# Minibinder variants against a GCN5-related N-acetyltransferase

The target is a GCN5-related N-acetyltransferase from Alphaproteobacteria.

Target sequence: MTVDRIEIELADARSPDLINLVTALDDFLNRVCGVERNHGSPIDRLAHDDTQMFIARIAGQAVGCAGLQVFEDGTGEVKRMYVVTEVRTTGIGSRLLARVVEAALTAKLSVLRLETTEFLPDAQRLYRANGFVPCPAYGPYVANPINLYFERWLMR

Starting binder sequence: DAKIEIAKKWLEWVKENGYPEFEFEFDEDDPDVLEKFFMKLSKYLDKEEEKEAKGEKKPEPGKLSASQIRQQLRNFASHALGGFQ

In silico complex, binder last:
Amino acid sequence: MTVDRIEIELADARSPDLINLVTALDDFLNRVCGVERNHGSPIDRLAHDDTQMFIARIAGQAVGCAGLQVFEDGTGEVKRMYVVTEVRTTGIGSRLLARVVEAALTAKLSVLRLETTEFLPDAQRLYRANGFVPCPAYGPYVANPINLYFERWLMR
Amino acid sequence: DAKIEIAKKWLEWVKENGYPEFEFEFDEDDPDVLEKFFMKLSKYLDKEEEKEAKGEKKPEPGKLSASQIRQQLRNFASHALGGFQ
């Protein structure tokens, strides 16, 4: 598999491939962690006006996704970043993240933030390699000993 | 390998956030221990959410409601299972 055939594109929220990726995760989370109260359908959440989803394909096959959620205060969050196991060492995660950063710059956001965990060192290396640095918990998040938060300021 | 450590950190945090009666027996030989921990915590949170919805319980100032804890639990699990590195 070569990186020359990787295509990253803005995804339609009704794309079958995107729905499959998100629904399988949501079904698992609902089984293991329970349903959030007043929760909309996975498709409805993807179709929010404030969220852009990107899908990565190799030879037409969907292999990953990432999203940008835009907030009214001019900040953004990386959401739903996922790459299938078989291609995680191919740089697709970095390319997806770069596309999300590009979208955030186009939207003139001041900062892009994300949540991850200390138990995913490869994710932390990916974010640091892409200009993200540690930050305090933000928005609705409350600090806990497991979650890590990263930010990248996008000032020109 | 790190699954027991993760679950123990979650247990301590949940107790400190106003739910000291929640308990979990760790089986260090069980490869599904973290998933079982999440499921048991989720069932416990179902009961606490019902109390909060009925007005029978209110989170202490500065602490999360049971629904907010579930939201953070789901966010964490999506990372652990979402395939991000």

All structures and binding outcomes here are computed predictions, and none has been checked by experiment.

## Positions across the three helices

Trial 1. Following N17Q, the binder is predicted to bind about as tightly as the starting design, which remains the current lead. Neither amide side chain makes steady contact with the target from this position in helix 1.

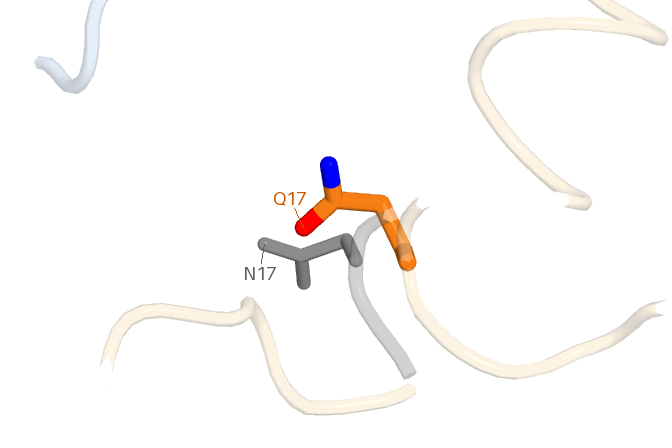
N17Q, with the old side chain in gray and the new in orange; target residues, blue in other close-ups, are too distant to appear. Only one of the repeated predictions is pictured each time, with dashes for its possible hydrogen bonds; the text goes by what most predictions agree on, which may be fewer bonds.

Trial 2. K9F+W10Y+M39W is flagged for a large drop in predicted affinity. In the current lead, K9 forms a salt bridge with target E118 and rests on target F119 and I146, W10 also meets target I146, and M39 lies against target V32. The variant cannot be placed reliably on the target, and no single change can be blamed.

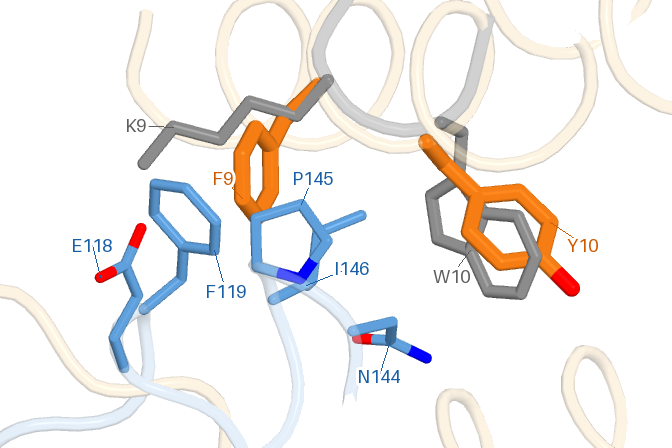
K9F and W10Y, overlaid on the earlier pose, with target E118, F119 and N144 to I146.

Trial 3. In the prediction, the E49M variant seems to bind less strongly than the current lead. E49, in helix 2, has no steady target contact and the variant's pose is uncertain, so the contacts leave the loss unexplained.

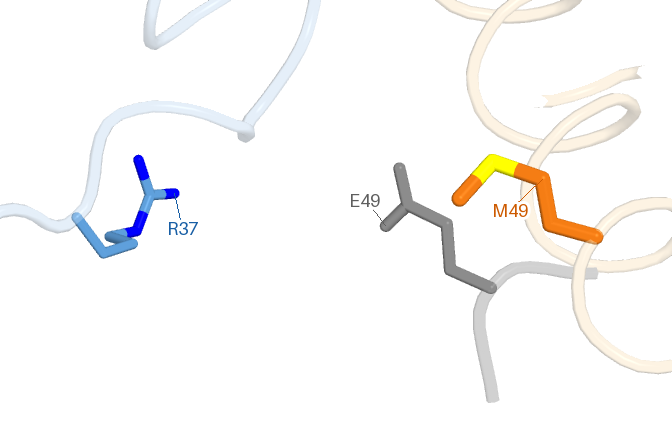
E49M with target R37.

Trial 4. Set against the current lead, the R74I variant is computed to bind more weakly. From helix 3, R74 lies against target L29 and E36 and hydrogen-bonds to target N30 and the target G34 backbone. The variant has no dependable pose, but a short, β-branched isoleucine plausibly lacks the reach for this site.

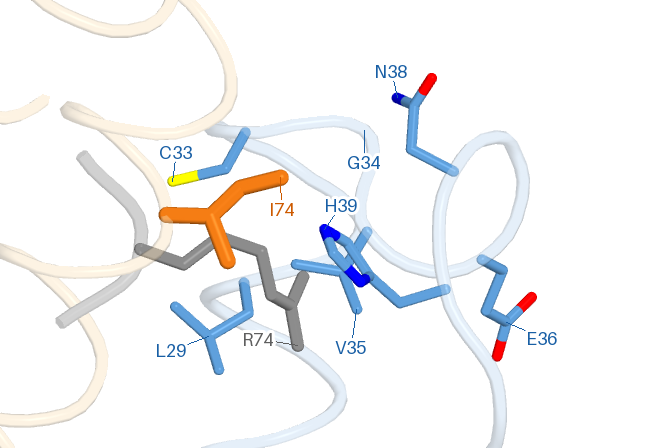
R74I with target L29 and C33 to E36.

## Around target F119 and V32

Trial 5. Given I6A, binding is expected to be greatly improved, and the variant becomes the current lead. In helix 1, I6 touches only target F119, whereas A6 also meets target I146. Binder K3 gains contact with target F119 and binder K9 with target P145, although a few contacts near the binder's C-terminus disappear. The smaller side chain may let helix 1 settle closer.

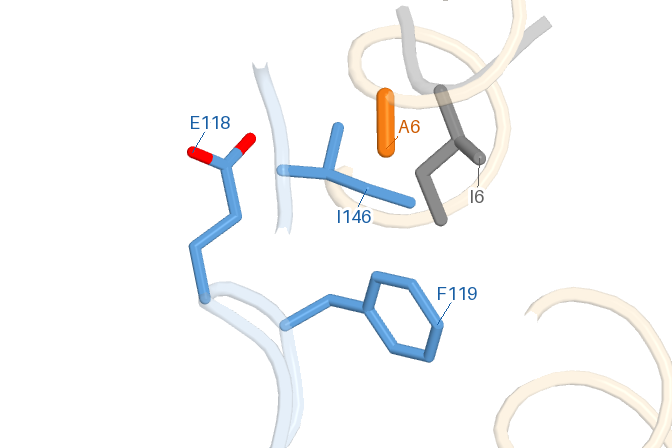
I6A with target E118, F119 and I146.

Trial 6. Following A6L, the binder is predicted to bind far less tightly. Alanine fits against target F119 and I146, while the leucine variant finds no reliable pose. Together with the isoleucine result, this suggests there is little room here for more than a methyl group.

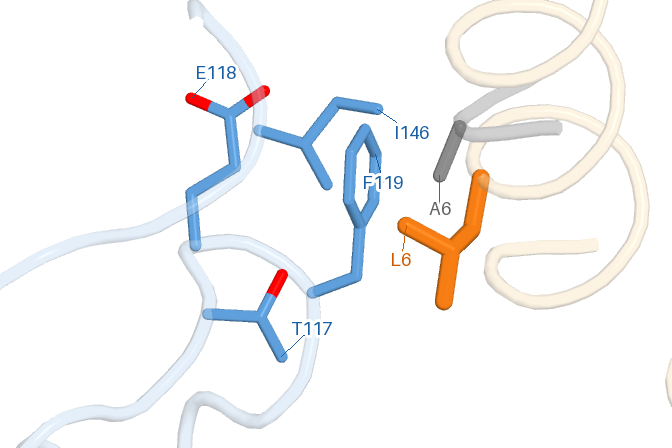
A6L with target T117 to F119 and I146.

Trial 7. For F38M, predicted affinity is sharply down. F38, in helix 2, covers target V32 and C33, but methionine keeps only the valine contact. The helix 1 contacts gained with I6A also vanish, so the cost may involve shifts well beyond this position.

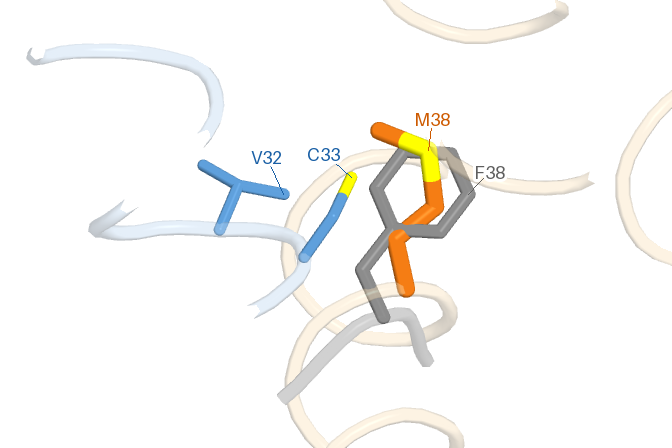
F38M with target V32 and C33.

Trial 8. The modelled K3W variant appears to bind less strongly than the current lead. Lysine touches target F119, and tryptophan adds target T117 and L120. However, binder F76 and H79 both lose target F119, suggesting that the bulky ring gains its contacts at the expense of helix 3.

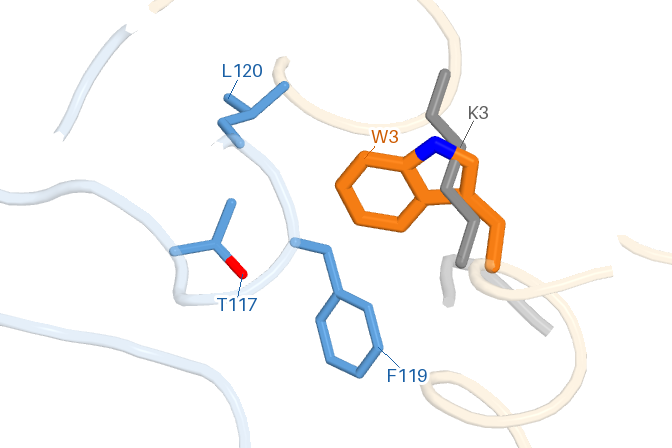
K3W with target T117, F119 and L120.

Trial 9. Compared with the current lead, which now carries A6, the N17Q variant is predicted to bind more tightly, and it is carried forward. Position 17 still has no steady target contact. Elsewhere, binder M39 gains a backbone hydrogen bond with target V32, and binder A6 loses target I146. These shifts do not clearly explain the difference from trial 1.

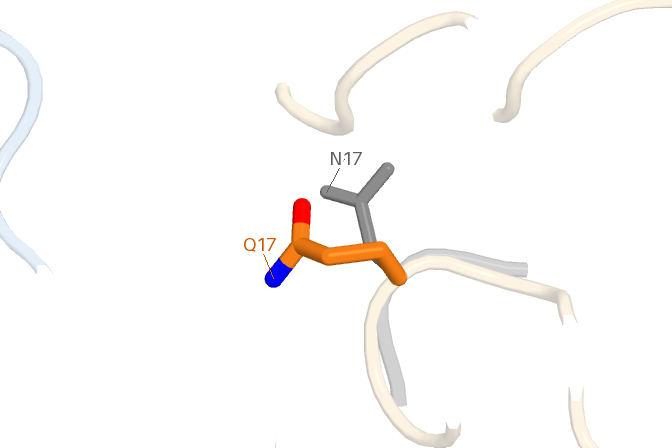
N17Q, with no target residue near enough to be drawn.

## Around target C33 and I146

Trial 10. Given S42D, binding is expected to be diminished. Both side chains touch target C33 from helix 2, but the hydrogen bond moves from that residue's backbone to the backbone of target G34. Binder M39 and R70 also lose hydrogen bonds to this stretch. A carboxylate may sit less comfortably than a hydroxyl near backbone carbonyls.

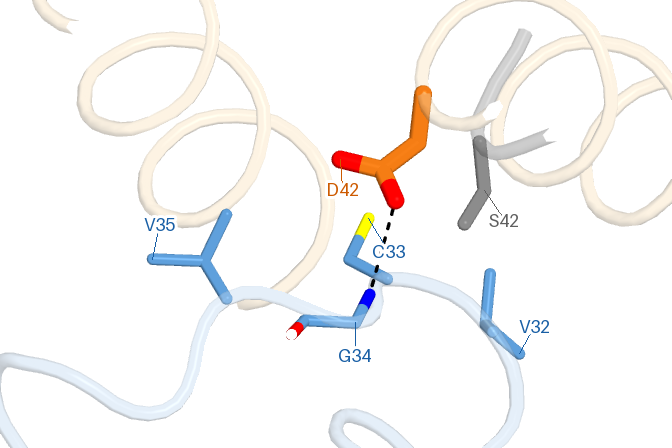
S42D with target V32 to V35.

Trial 11. Following W10L, the binder is predicted to hold the target far less tightly. Leucine retains tryptophan's contact with target I146, but other helix 1 contacts rearrange and binder F38 loses target V32 and C33. The broad indole ring may help seat the whole bundle.

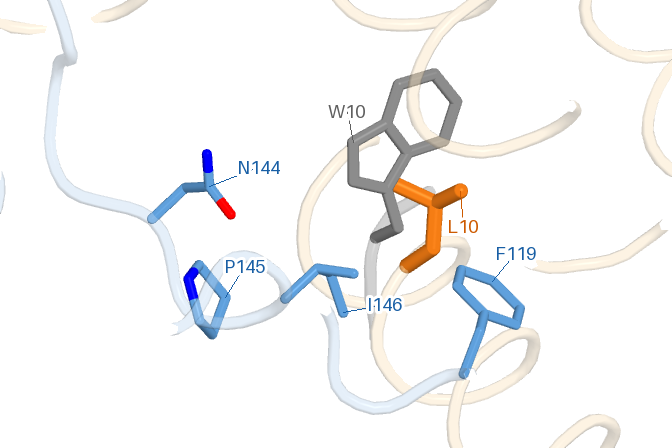
W10L with target F119 and N144 to I146.

Trial 12. With L73S, predicted affinity is essentially flat, and the current lead stays. Leucine in helix 3 rests on target C33, which serine only grazes. That contact may matter little, or its loss may be offset as binder W10 gains target N144 and P145.

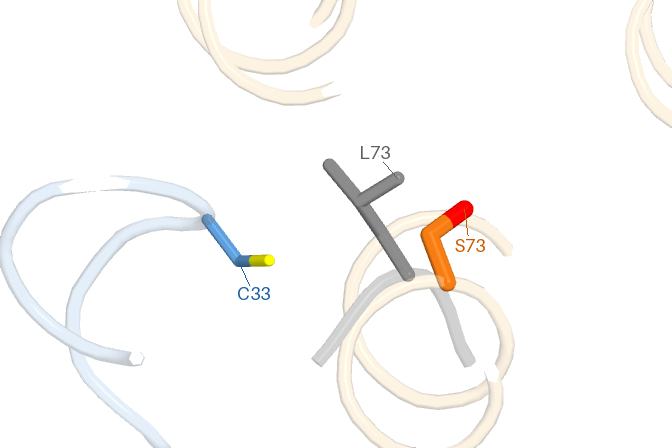
L73S with target C33.

## The C-terminal tail and the helical faces

Trial 13. The F38S+G82A+F84Y variant seems, as modelled, to bind more strongly, and it becomes the current lead. S38 only brushes target V32 and C33, which F38 covered. G82 scarcely reaches the target, whereas A82 meets target L29. Y84 keeps the phenylalanine's contacts with target L25, R80 and Y82, adds target L29 and hydrogen-bonds to target D26. The added methyl and hydroxyl groups may outweigh the lost packing, but no change is tested alone.

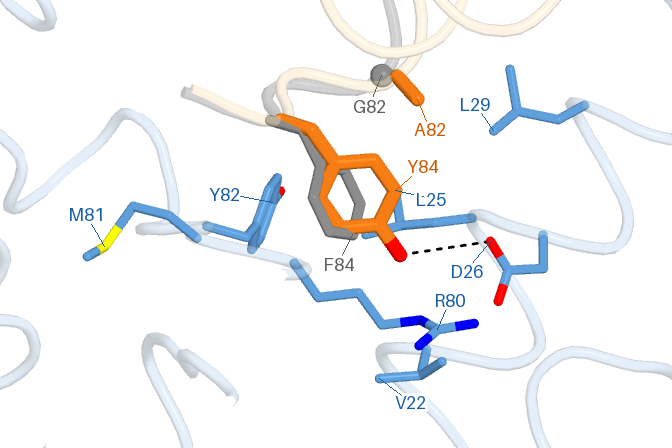
F84Y and G82A with target L25, D26, L29, R80 and Y82.

Trial 14. Against the current lead, the A80W variant is the weaker binder in the prediction. Both residues touch target F119 from helix 3, so the larger ring adds no partner. Binder F76 loses target F119 and binder Q72 loses its hydrogen bond to target N144, which points to crowding.

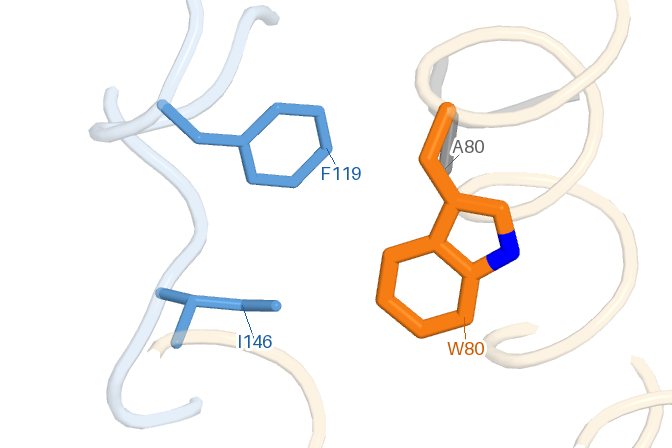
A80W with target F119 and I146.

Trial 15. Given W10S, expected binding is greatly diminished. W10 lies against target N144 and I146, and the serine variant has no trustworthy pose. As with leucine, a smaller side chain probably cannot replace the indole's surface.

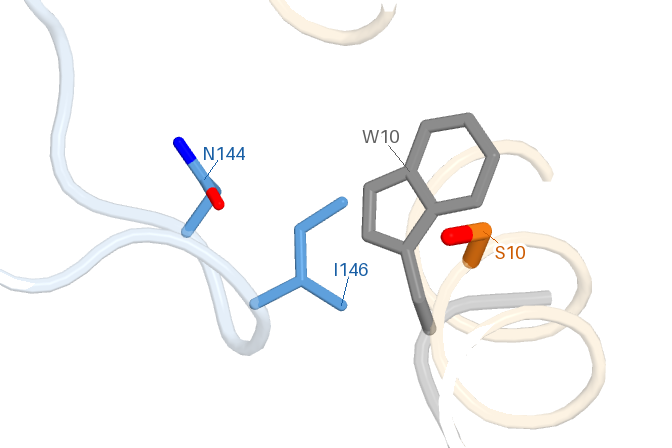
W10S with target N144 and I146.

Trial 16. Following M39E+G83A+Q85N, the binder is predicted to bind far less tightly. E39 barely reaches target V32, on which M39 rests, and position 83 makes only marginal contact either way. Q85 hydrogen-bonds through its backbone to target M81, T116 and Y127, whereas N85 has no steady contact. The whole pose shifts, and this trial cannot separate the three changes.

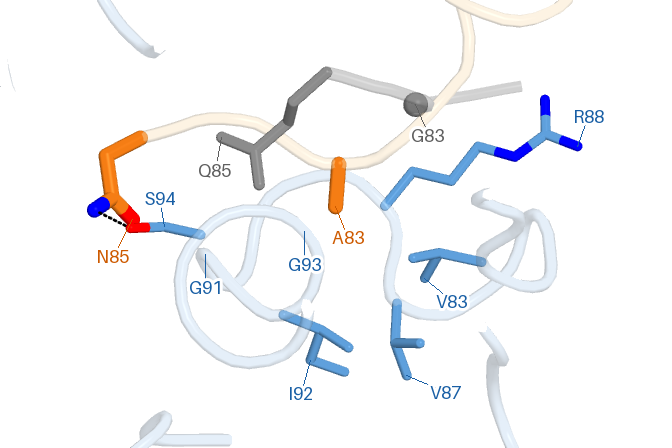
Q85N and G83A, with the old binder overlaid on the new pose, near target V83, V87, R88 and G91 to S94.

## Along target L29 to E36

Trial 17. M39E alone is flagged for a steep fall in predicted affinity. The variant cannot be positioned with confidence, probably because a charged carboxylate is a poor substitute for methionine against the nonpolar target V32. This change could be enough to explain trial 16, leaving the effects of G83A and Q85N unknown.

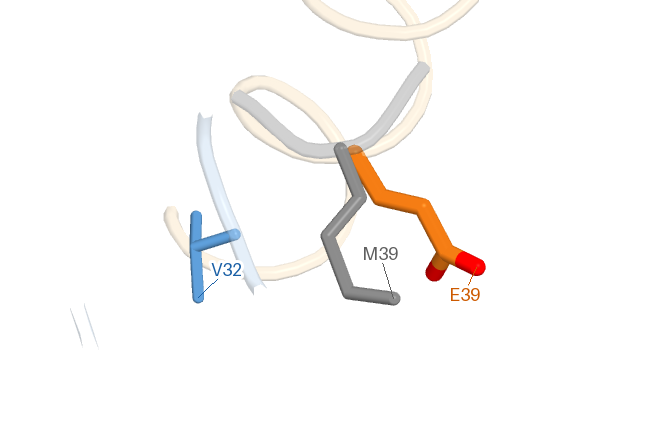
M39E, overlaid on the earlier pose, with target V32.

Trial 18. Side by side, the R74M variant and the current lead are predicted to bind about equally, so arginine stays. R74 hydrogen-bonds to target N30 and G34 and forms a salt bridge with target E36. Methionine instead lies against target L29, C33 and V35. A long, flexible side chain can apparently trade polar bonds for nonpolar packing here.

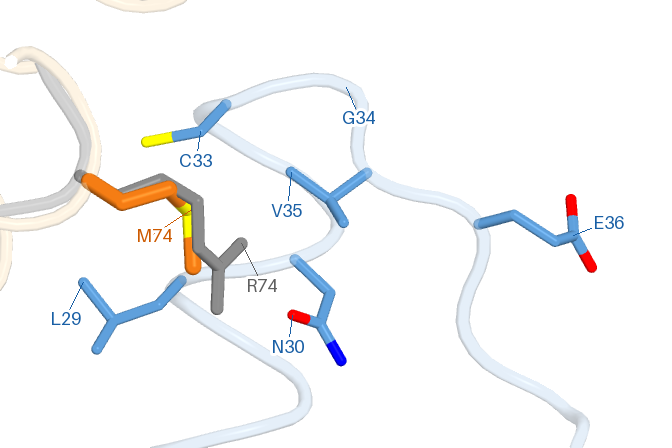
R74M with target L29, N30 and C33 to E36.

## The whole interface

The best design overall carries I6A+N17Q+F38S+G82A+F84Y. It is predicted to bind far better than the starting design, and its interface is modelled with confidence.

Final binder sequence: DAKIEAAKKWLEWVKEQGYPEFEFEFDEDDPDVLEKFSMKLSKYLDKEEEKEAKGEKKPEPGKLSASQIRQQLRNFASHALAGYQ

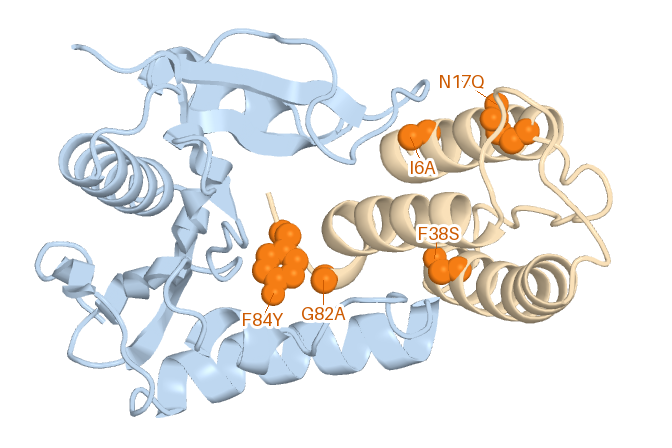
The final complex, with the target in pale blue, the binder in pale orange and side chains that differ from the start as orange spheres.

In helix 1, the predictions favor a small alanine at position 6 and a large tryptophan at position 10, both against target I146, with binder K9 pairing with target E118. In helix 2, they favor nonpolar M39 on target V32 and small, neutral S42 at the backbone of target C33. Position 74 in helix 3 appears to need length and flexibility more than charge, while position 73 tolerates serine.

Near the C-terminus, binder A82 and Y84 cover target L29, and the backbone of binder Q85 supplies hydrogen bonds. A82, Y84 and S38 are favored only as a set, and Q17 helps only when tried after I6A.

The predictions argue against bulky residues at binder positions 3, 6 and 80 around target F119, acidic residues at 39 and 42, smaller residues at 10, isoleucine at 74, and methionine at 38 or 49. In the final model, binder E49 forms a salt bridge with target R37, which may explain why glutamate is preferred there.